# Designing a minibinder against 2-C-methyl-D-erythritol 2,4-cyclodiphosphate synthase

Target, bacterial 2-C-methyl-D-erythritol 2,4-cyclodiphosphate synthase: MKDIRTGLGYDLHRLEAGRPFILGGIHIPADFGPVGYSDGDALIHAICDAMIGALSLGDIGQHFPDTDPEFKGINSMILLEKTMNLVRKHGYSINNIDSTVILESPRISPYMDPIKESLAGVLGIPADRISVKATTNERVDATGEGRAIAVYTSILLIK

Starting binder: RIIMTREQQYKVADEILKTQKGVTEELVLKNMKIYVKYFGGSEELLKEIREYIKNYLERKAKQ

This is the structural model for those sequences.
């Protein structure tokens, strides 16, 4: 192993009634969903943020600004693909990803395997290198009150 | 475990097509293959959904 880098990503989105609930590229049935300039996929955004951070290239907002009409309403799998191309351009591959989703509702455990397969397909890594976990925030703060979804992601890049 | 009806799977495809920018037939179909695999469906349903996606994108391109 020649070179190892860790990355840490974070993203938070308000939840609003009438929006599609999208996580890891998977639409989950719910009467509400994340708000965002893109499609609001907090899991993909946190993963992108971790990848960019591991490369020391700033953050997701610097690469996909919400002032650029190209990214308005964009499917976040496209952002993930662009970010993976950046990782490859710098000579790295992904060793593993570990994400924690902080969400009161809906339950996402039935969607974990489809989510991991969705991400694996874009990233070009085996699904067992991707861990997605969910927890509540014990009714504390906006996430605990069901008003937001938050995601933390750790990534290990290798060269 | 979770089984989505034919109508629910079409609704997912429709939401992707209506609410998301930059989507291609290939991208939406890749997503819908996962739904068929995990939530019930068949190769026949995938063929139907593929034609739905294609027709939608062709109509949108003419607007």
């Amino acid at each position: 192993m020649k070179d190892i880098r860790t990355g840490l990503g974070y993203d938070l989105h308000r939840l609003e009634a009438g929006r599609p609930f999208i996580l890891g590229g998977i639409h989950i049935p719910a009467d509400f969903g994340p708000v965002g300039y893109s499609d609001g996929d907090a899991l993909i955004h946190a993963i992108c943020d971790a990848m960019i951070g591991a490369l020391s290239l700033g953050d997701i907002g610097q690469h996909f600004p919400d002032t650029d009409p190209e990214f308005k309403g964009i499917n976040s799998m496209i952002l993930l693909e662009k970010t993976m191309n950046l990782v490859r351009k710098h000579g790295y591959s992904i060793n593993n990803i570990d994400s924690t989703v902080i969400l009161e509702s809906p339950r996402i455990s039935p969607y974990m395997d489809p989510i991991k397969e969705s991400l694996a397909g874009v990233l070009g890594i085996p699904a067992d290198r991707i861990s997605v976990k969910a927890t509540t925030n014990e009714r504390v703060d906006a996430t605990g009150e069901g008003r937001a979804i938050a995601v933390y992601t750790s990534i290990l890049l290798i060269k | 475990r979770i089984i989505m009806t034919r109508e629910q799977q079409y609704k997912v495809a429709d939401e992707i097509l209506k609410t998301q920018k930059g989507v291609t037939e290939e991208l939406v179909l890749k997503n819908m293959k996962i739904y068929v695999k995990y939530f019930g469906g068949s190769e026949e349903l995938l063929k139907e959904i593929r034609e739905y996606i294609k027709n939608y994108l062709e109509r949108k391109a003419k607007q």

All structures and binding outcomes here are computed predictions, not measurements.

## 1. V12I/T19Y/N31Q

In the binder, Val12 touches target His27, Thr19 grazes target Pro20, and Asn31 hydrogen-bonds to target Gly25's backbone. What happens to predicted binding with V12I/T19Y/N31Q?

It improves, making this design the running best. Ile12 and Gln31 keep the old contacts, while Tyr19 rests on the proline. That ring may help, though no replacement is tested alone.

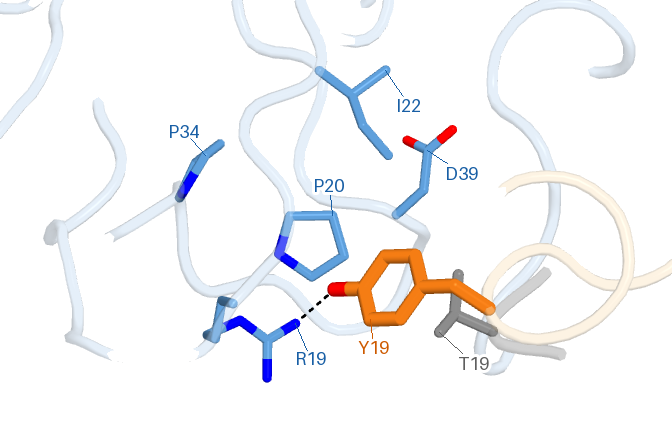
T19Y, old side chain gray and new orange, with target Arg19, Pro20 and Ile22 in blue. Only one of the repeated predictions is pictured each time, with dashes for its possible hydrogen bonds; the text goes by what most predictions agree on, which may be fewer bonds.

## 2. L27F/K37R/Y38K

Binder Leu27 touches target Ile78, Lys37 salt-bridges to target Glu117, and Tyr38 lies against target Asp113, Pro114 and Glu117. True or false: L27F/K37R/Y38K strengthens predicted binding.

False; it weakens sharply. No reliable bound arrangement emerges, so blaming the lost tyrosine ring or bulkier Phe27 is guesswork.

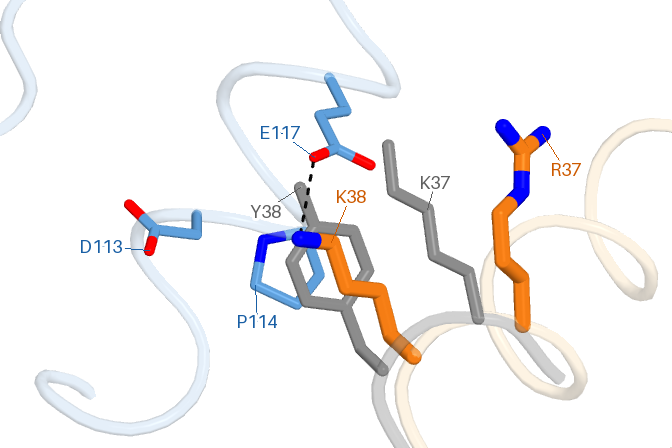
Y38K/K37R with target Asp113, Pro114 and Glu117.

## 3. Y19R/Y35D/K37R

Binder Tyr19 covers target Pro20, Tyr35 touches target Ile26 and bonds to target His27's backbone, and Lys37 pairs with target Glu117. After Y19R/Y35D/K37R, does predicted binding go down?

Yes, steeply. Both arginines preserve their contacts, but Asp35 makes no lasting ones, and binder Glu15 and Gln20 lose hydrogen bonds to target His27. Aspartate may be too short here.

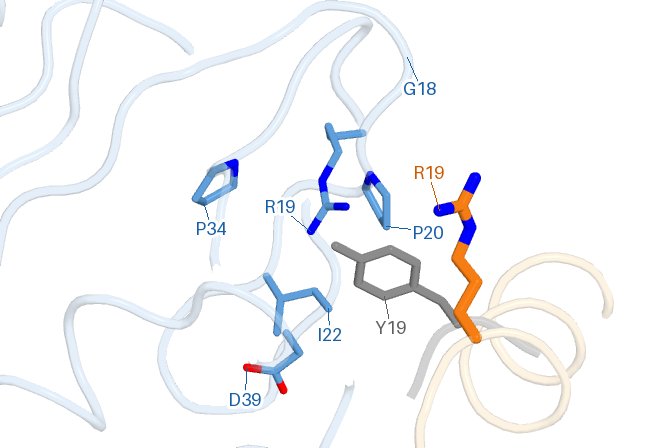
Y19R with target Arg19, Pro20 and Asp39.

## 4. E15D/Y19E/K21R

Binder Glu15 hydrogen-bonds to target His27, Tyr19 touches target Pro20, and Lys21 bonds backbone to backbone with target Gly73 and Asn75. Would E15D/Y19E/K21R be worth keeping?

No, predicted binding declines. Arg21 adds bonds to the target backbone, but Asp15 and binder Gln20 lack their bonds to target His27, which may outweigh the gain.

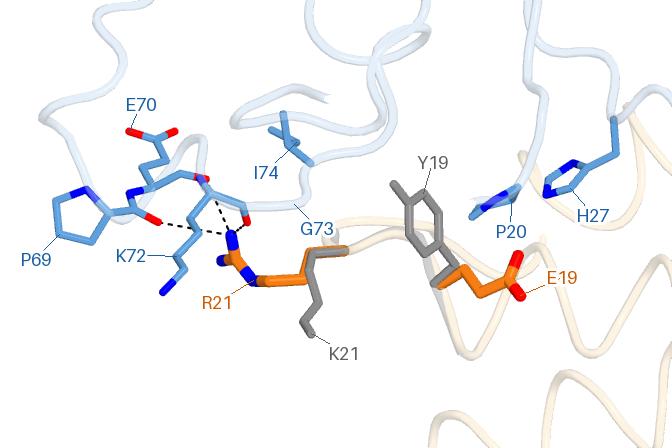
K21R/Y19E with target Pro20, Pro69, Glu70 and Lys72.

## 5. K21Y/K37Y

Binder Lys21 holds target Gly73 and Asn75 through its backbone, and Lys37 pairs with target Glu117. Does K21Y/K37Y raise, lower or preserve predicted binding?

It lowers it greatly. Tyr21 keeps the backbone bonds, while Tyr37 forfeits the salt bridge. That loss may contribute, but need not explain so large a drop.

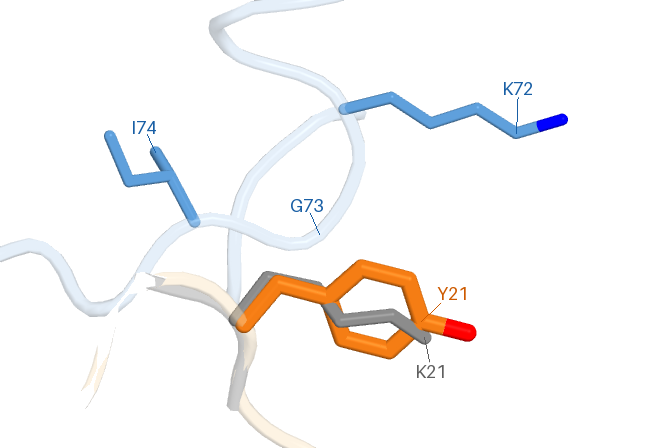
K21Y with target Lys72, Gly73 and Ile74.

## 6. I16V/F39A

Binder Ile16 leans on target His27, and Phe39 on target Tyr111 and Pro114. How does predicted binding respond to I16V/F39A?

It gets much weaker. Val16 only brushes the histidine, and Ala39 has no stable contact. Shrinking both side chains probably leaves hydrophobic surface uncovered.

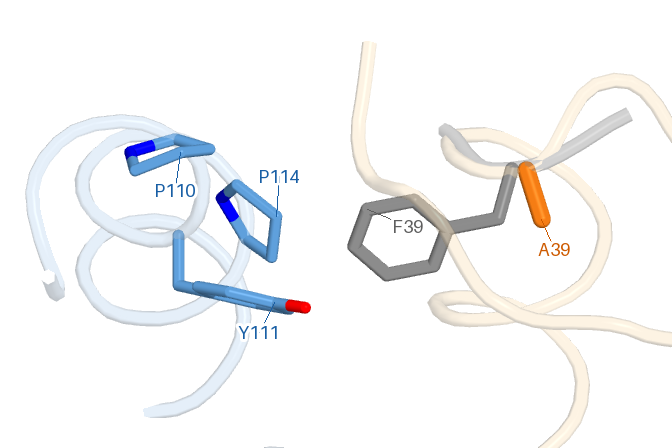
F39A with target Pro110, Tyr111 and Pro114.

## 7. Y35E

Binder Tyr35 touches target Ile26 and bonds to target His27's backbone. True or false: Y35E strengthens predicted binding.

False; it gets weaker. Glu35 keeps both contacts and adds a bond to the histidine, but binder Glu15 loses its own, and binder Ile2 leaves target Pro110 and Tyr111. These indirect losses may be the cost.

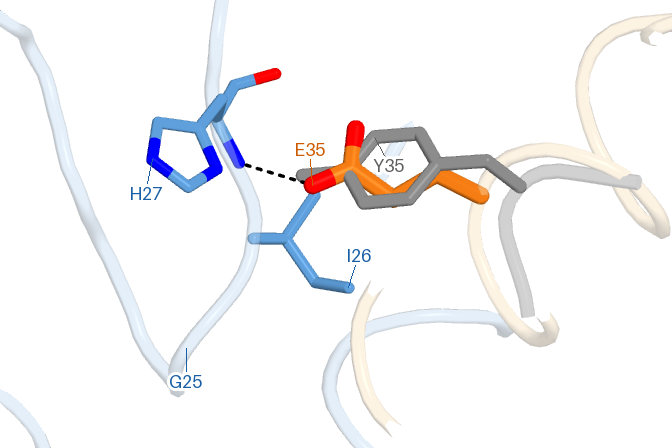
Y35E with target Gly25, Ile26 and His27.

## 8. Y19R/Q20D

Binder Tyr19 touches target Pro20, while Gln20 hydrogen-bonds to target His27, Asp39 and Asn75. Does Y19R/Q20D reduce predicted binding?

Yes, it does. Asp20 retains only the bond to target Asn75 and sits near target Asp39, while binder Arg19 approaches target Arg19. Like charges probably repel at both places.

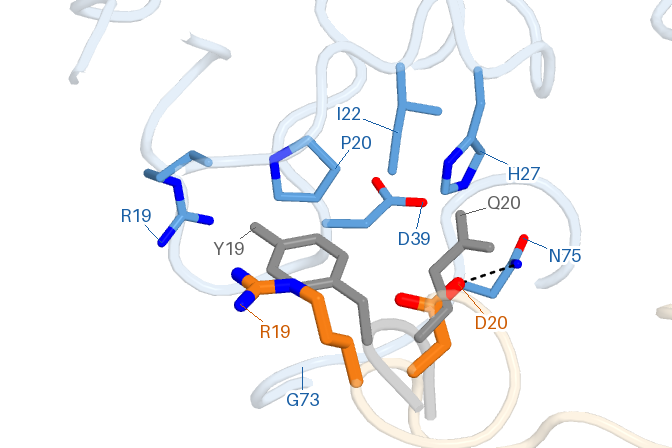
Q20D/Y19R with target Arg19, His27, Asp39 and Asn75.

## 9. V23S/R59K

Binder Val23, in a loop, touches target Asn75, while Arg59 in the third helix makes no regular contact. Is V23S/R59K worth adopting?

Yes, predicted binding improves, and this becomes the running best. Ser23 hydrogen-bonds to the asparagine, and binder Gln31 gains contact with target Met77, although binder Ile2 loses its contacts. Lys59 stays unengaged, so a hydroxyl meeting a polar amide is the likelier explanation.

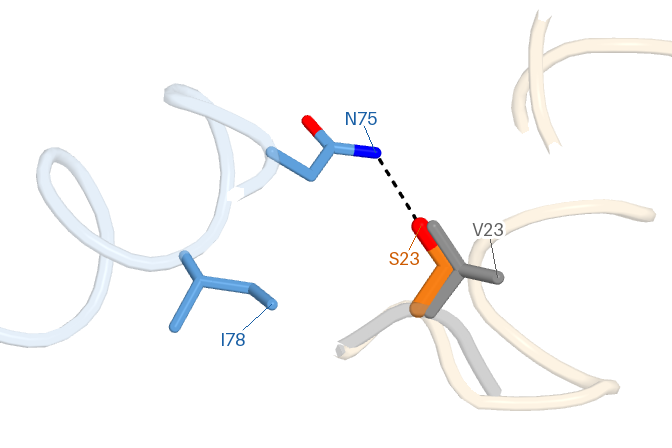
V23S with target Asn75 and Ile78.

## 10. Y35E

In the new running best, binder Tyr35 bonds to target His27's backbone. Consider Y35E here: does it raise, lower or preserve predicted binding?

It raises it, and the design becomes the running best. Glu35 keeps that bond and touches target Ile26. Unlike in design 7, binder Glu15 keeps its hydrogen bond and Ile2 has no contacts to lose, which may explain the reversal.

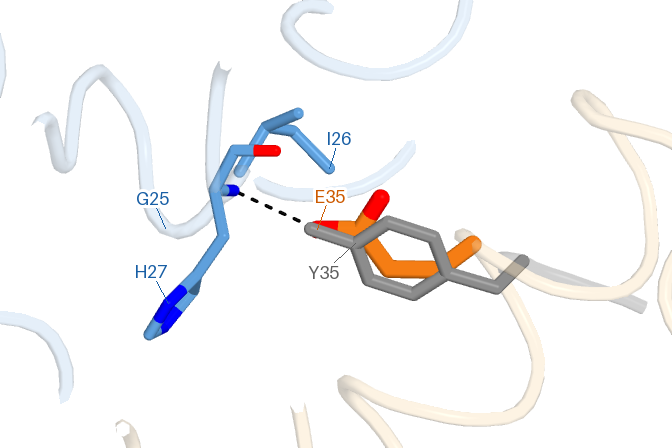
Y35E with target Gly25, Ile26 and His27.

## 11. Q31I/E35Y

Binder Gln31 bonds to target Asn75 and the Gly25 backbone, while Glu35 engages target Ile26 and His27. What happens to predicted binding with Q31I/E35Y?

It falls sharply. Neither new residue holds a contact. Tyrosine was tolerated at 35 earlier, so suspicion falls on isoleucine, whose side chain cannot hydrogen-bond.

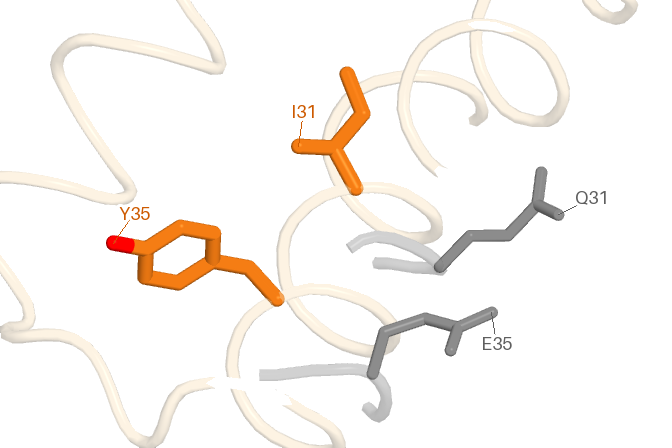
Q31I/E35Y, with the old binder overlaid on the new pose and no target residue near enough to draw.

## 12. Y19E/K21R

Binder Tyr19 covers target Pro20, and Lys21's backbone holds target Gly73 and Asn75. True or false: Y19E/K21R strengthens predicted binding.

False; it is essentially unchanged, and the running best stands. Glu19 salt-bridges to target Arg19, and Arg21 bonds to the backbone of target Pro69 and Lys72. Such links may gain little over bonds to water.

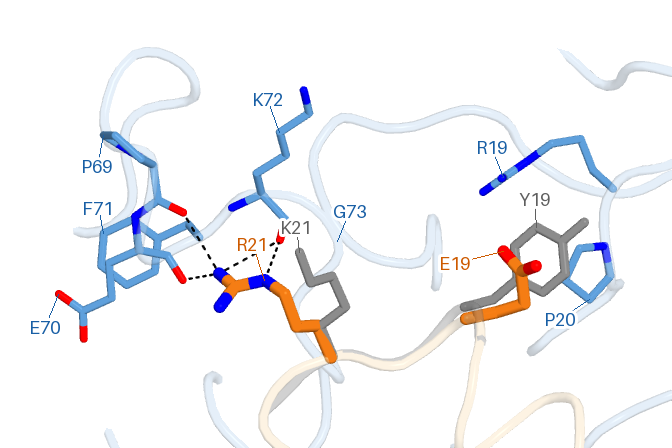
K21R/Y19E with target Arg19, Pro20, Pro69 and Lys72.

## 13. E15D/I34L/K37S

Binder Glu15 bonds to target His27, Ile34 touches target Pro114, Glu117 and Ser118, and Lys37 pairs with target Glu117. Does predicted binding drop after E15D/I34L/K37S?

No, it stays level, leaving the running best in place. Leu34 keeps most of the packing, Asp15 loses the hydrogen bond and Ser37 the salt bridge. Binder Glu35 gains a bond to target His27, perhaps compensating. The salt bridge looks dispensable here.

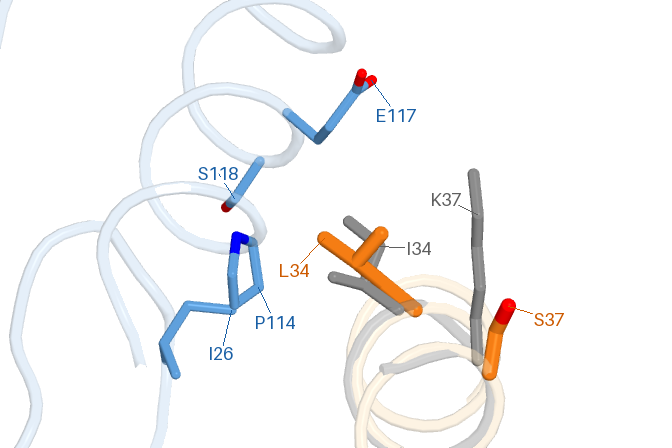
I34L/K37S with target Pro114, Glu117 and Ser118.

## 14. E15F/I16E

Binder Glu15 bonds to target His27, and Ile16 rests against it. Would E15F/I16E be worth keeping?

No, predicted binding declines severely. Both new residues touch the histidine, but neither they nor binder Gln20 hydrogen-bond to it. Putting a charge in isoleucine's hydrophobic place may add to the cost.

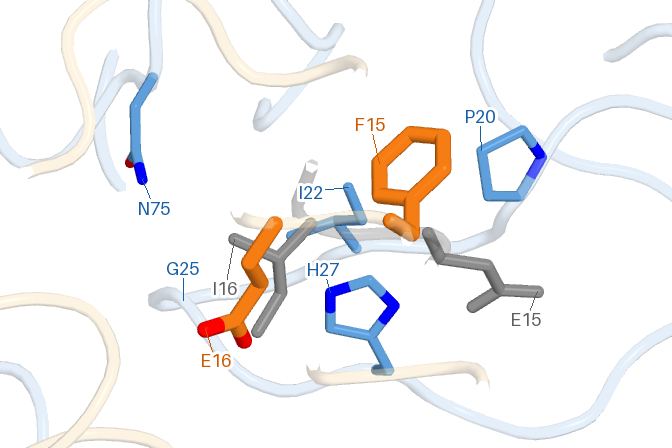
E15F/I16E with target Pro20, Ile22 and His27.

## 15. I34R/K37R/F39R

Binder Ile34 and Phe39 flank target Pro114, while Lys37 pairs with target Glu117. Does I34R/K37R/F39R raise, lower or preserve predicted binding?

It lowers it. Arg34 still touches the proline and Arg37 keeps the salt bridge, but Arg39 abandons target Tyr111 and Pro114 for target His27 and Pro29. Losing aromatic cover there is a plausible cause.

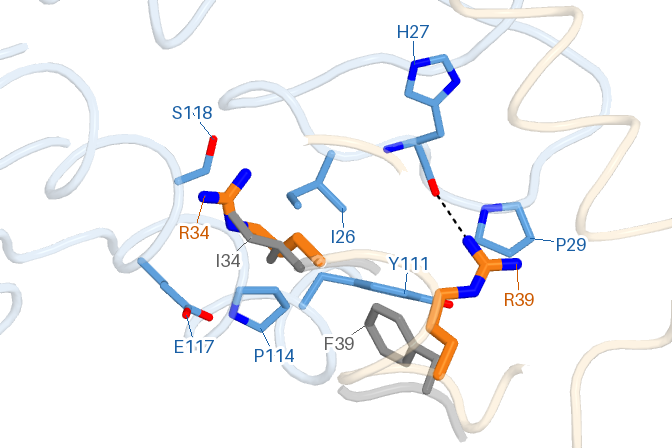
I34R/F39R with target His27, Pro29, Tyr111 and Pro114.

## 16. I12A/Q20L/F39Y

Binder Ile12 grazes target His27, Gln20 bonds to target His27, Asp39 and Asn75, and Phe39 covers target Tyr111 and Pro114. What does I12A/Q20L/F39Y do to predicted binding?

It weakens it greatly. Ala12 touches the histidine and Tyr39 still meets target Tyr111, but Leu20 makes no lasting contact. Losing glutamine's polar network probably matters most.

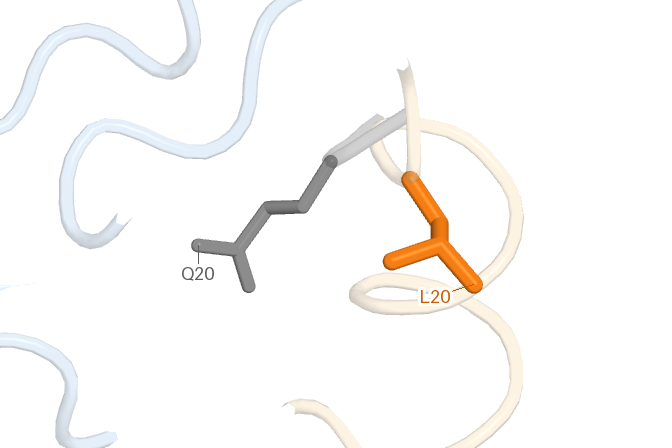
Q20L, with the old binder overlaid on the new pose and no target residue near enough to draw.

## 17. E15L/K30L

Binder Glu15 hydrogen-bonds to target His27, and Lys30 to target Gly121's backbone. True or false: E15L/K30L strengthens predicted binding.

False; it gets weaker. Leu15 touches the histidine, and Leu30 merely skims target Met77 and Val122. This modest packing apparently cannot repay the lost bonds.

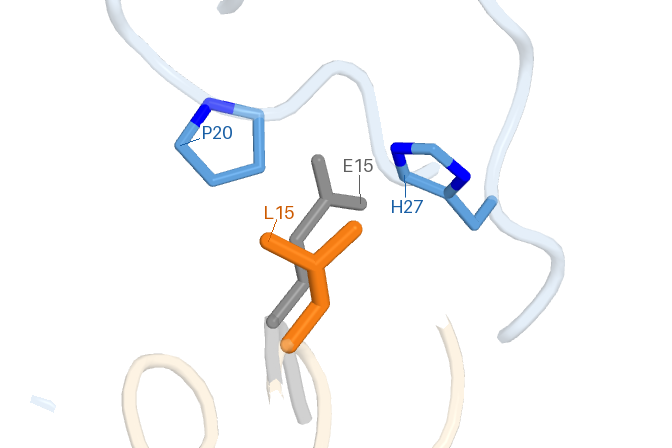
E15L with target Pro20 and His27.

## 18. Q31L

Binder Gln31 bonds to target Gly25 and Asn75 and touches target Met77. Does Q31L bring predicted binding down?

Yes, drastically, with no trustworthy placement of the binder. Leucine is similar in size but lacks the amide. Together with design 11, this isolated replacement suggests that position 31 needs to hydrogen-bond.

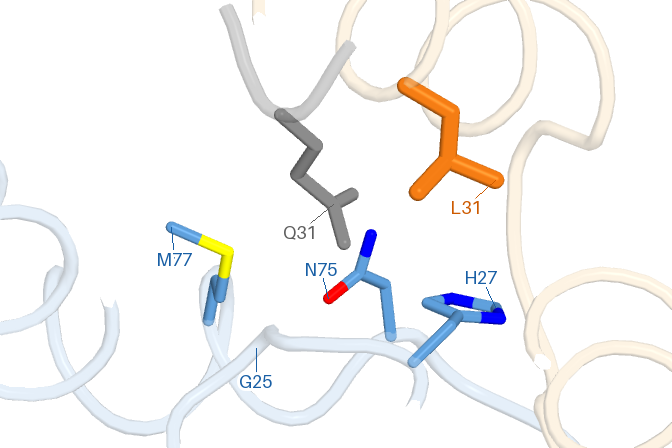
Q31L overlaid on the earlier design's pose, with target Gly25, Asn75 and Met77.

## 19. E15F/Y19R/K30Y

Binder Glu15 bonds to target His27, Tyr19 covers target Pro20, and Lys30 bonds to target Gly121. Is E15F/Y19R/K30Y worth adopting?

No, predicted binding declines. Tyr30 nestles against target Met77, Ser118, Gly121 and Val122, but Arg19 scarcely reaches the proline, and binder Phe15, Ile16 and Gln20 all miss target His27. Those losses may mask any benefit from the tyrosine.

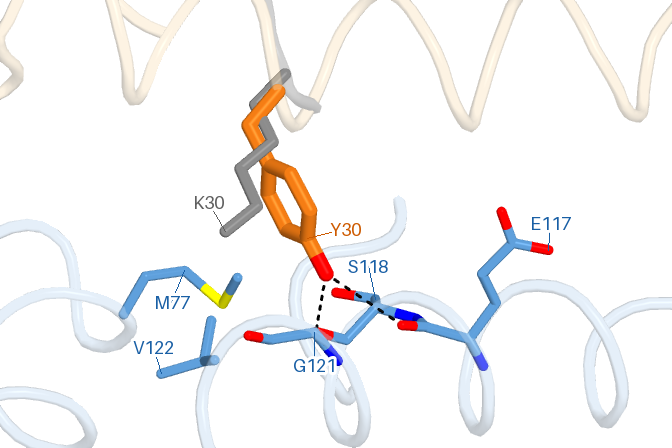
K30Y with target Met77, Ser118, Gly121 and Val122.

## The overall best and what the target wants

Design 10 is the overall best. It carries V12I/T19Y/V23S/N31Q/Y35E/R59K and is predicted, with a confidently modelled interface, to bind far better than the start.

Final binder: RIIMTREQQYKIADEILKYQKGSTEELVLKQMKIEVKYFGGSEELLKEIREYIKNYLEKKAKQ

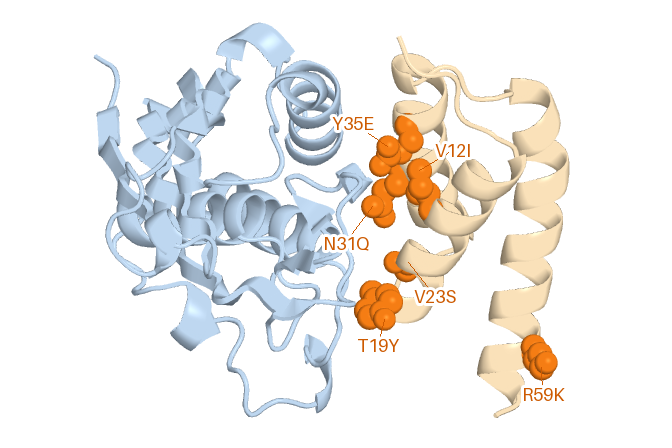
The final complex, target pale blue and binder pale orange, with side chains that differ from the start as orange spheres.

The predictions favor a polar core: binder Gln20 linking target His27, Asp39 and Asn75, Ser23 bonding to target Asn75, and Gln31 reaching target Gly25 and Asn75. Target His27 also appears to suit binder Glu15 and Ile16, with Glu35 helping only in the later background.

Around this core, they favor retaining hydrophobic or aromatic side chains: binder Leu27 against target Ile78, and Ile34, Tyr38 and Phe39 around target Pro114. Binder positions 19, 21 and 37 tolerate some variation, though extra polar contacts do not guarantee a predicted gain.

The predictions disfavor leucine at binder position 31 most directly. Less certainly, since these changes came in combinations, they argue against hydrophobic residues at 15 and 20, small or charged ones at 16 and 39, aspartate at 35, and like charges facing target Arg19 or Asp39.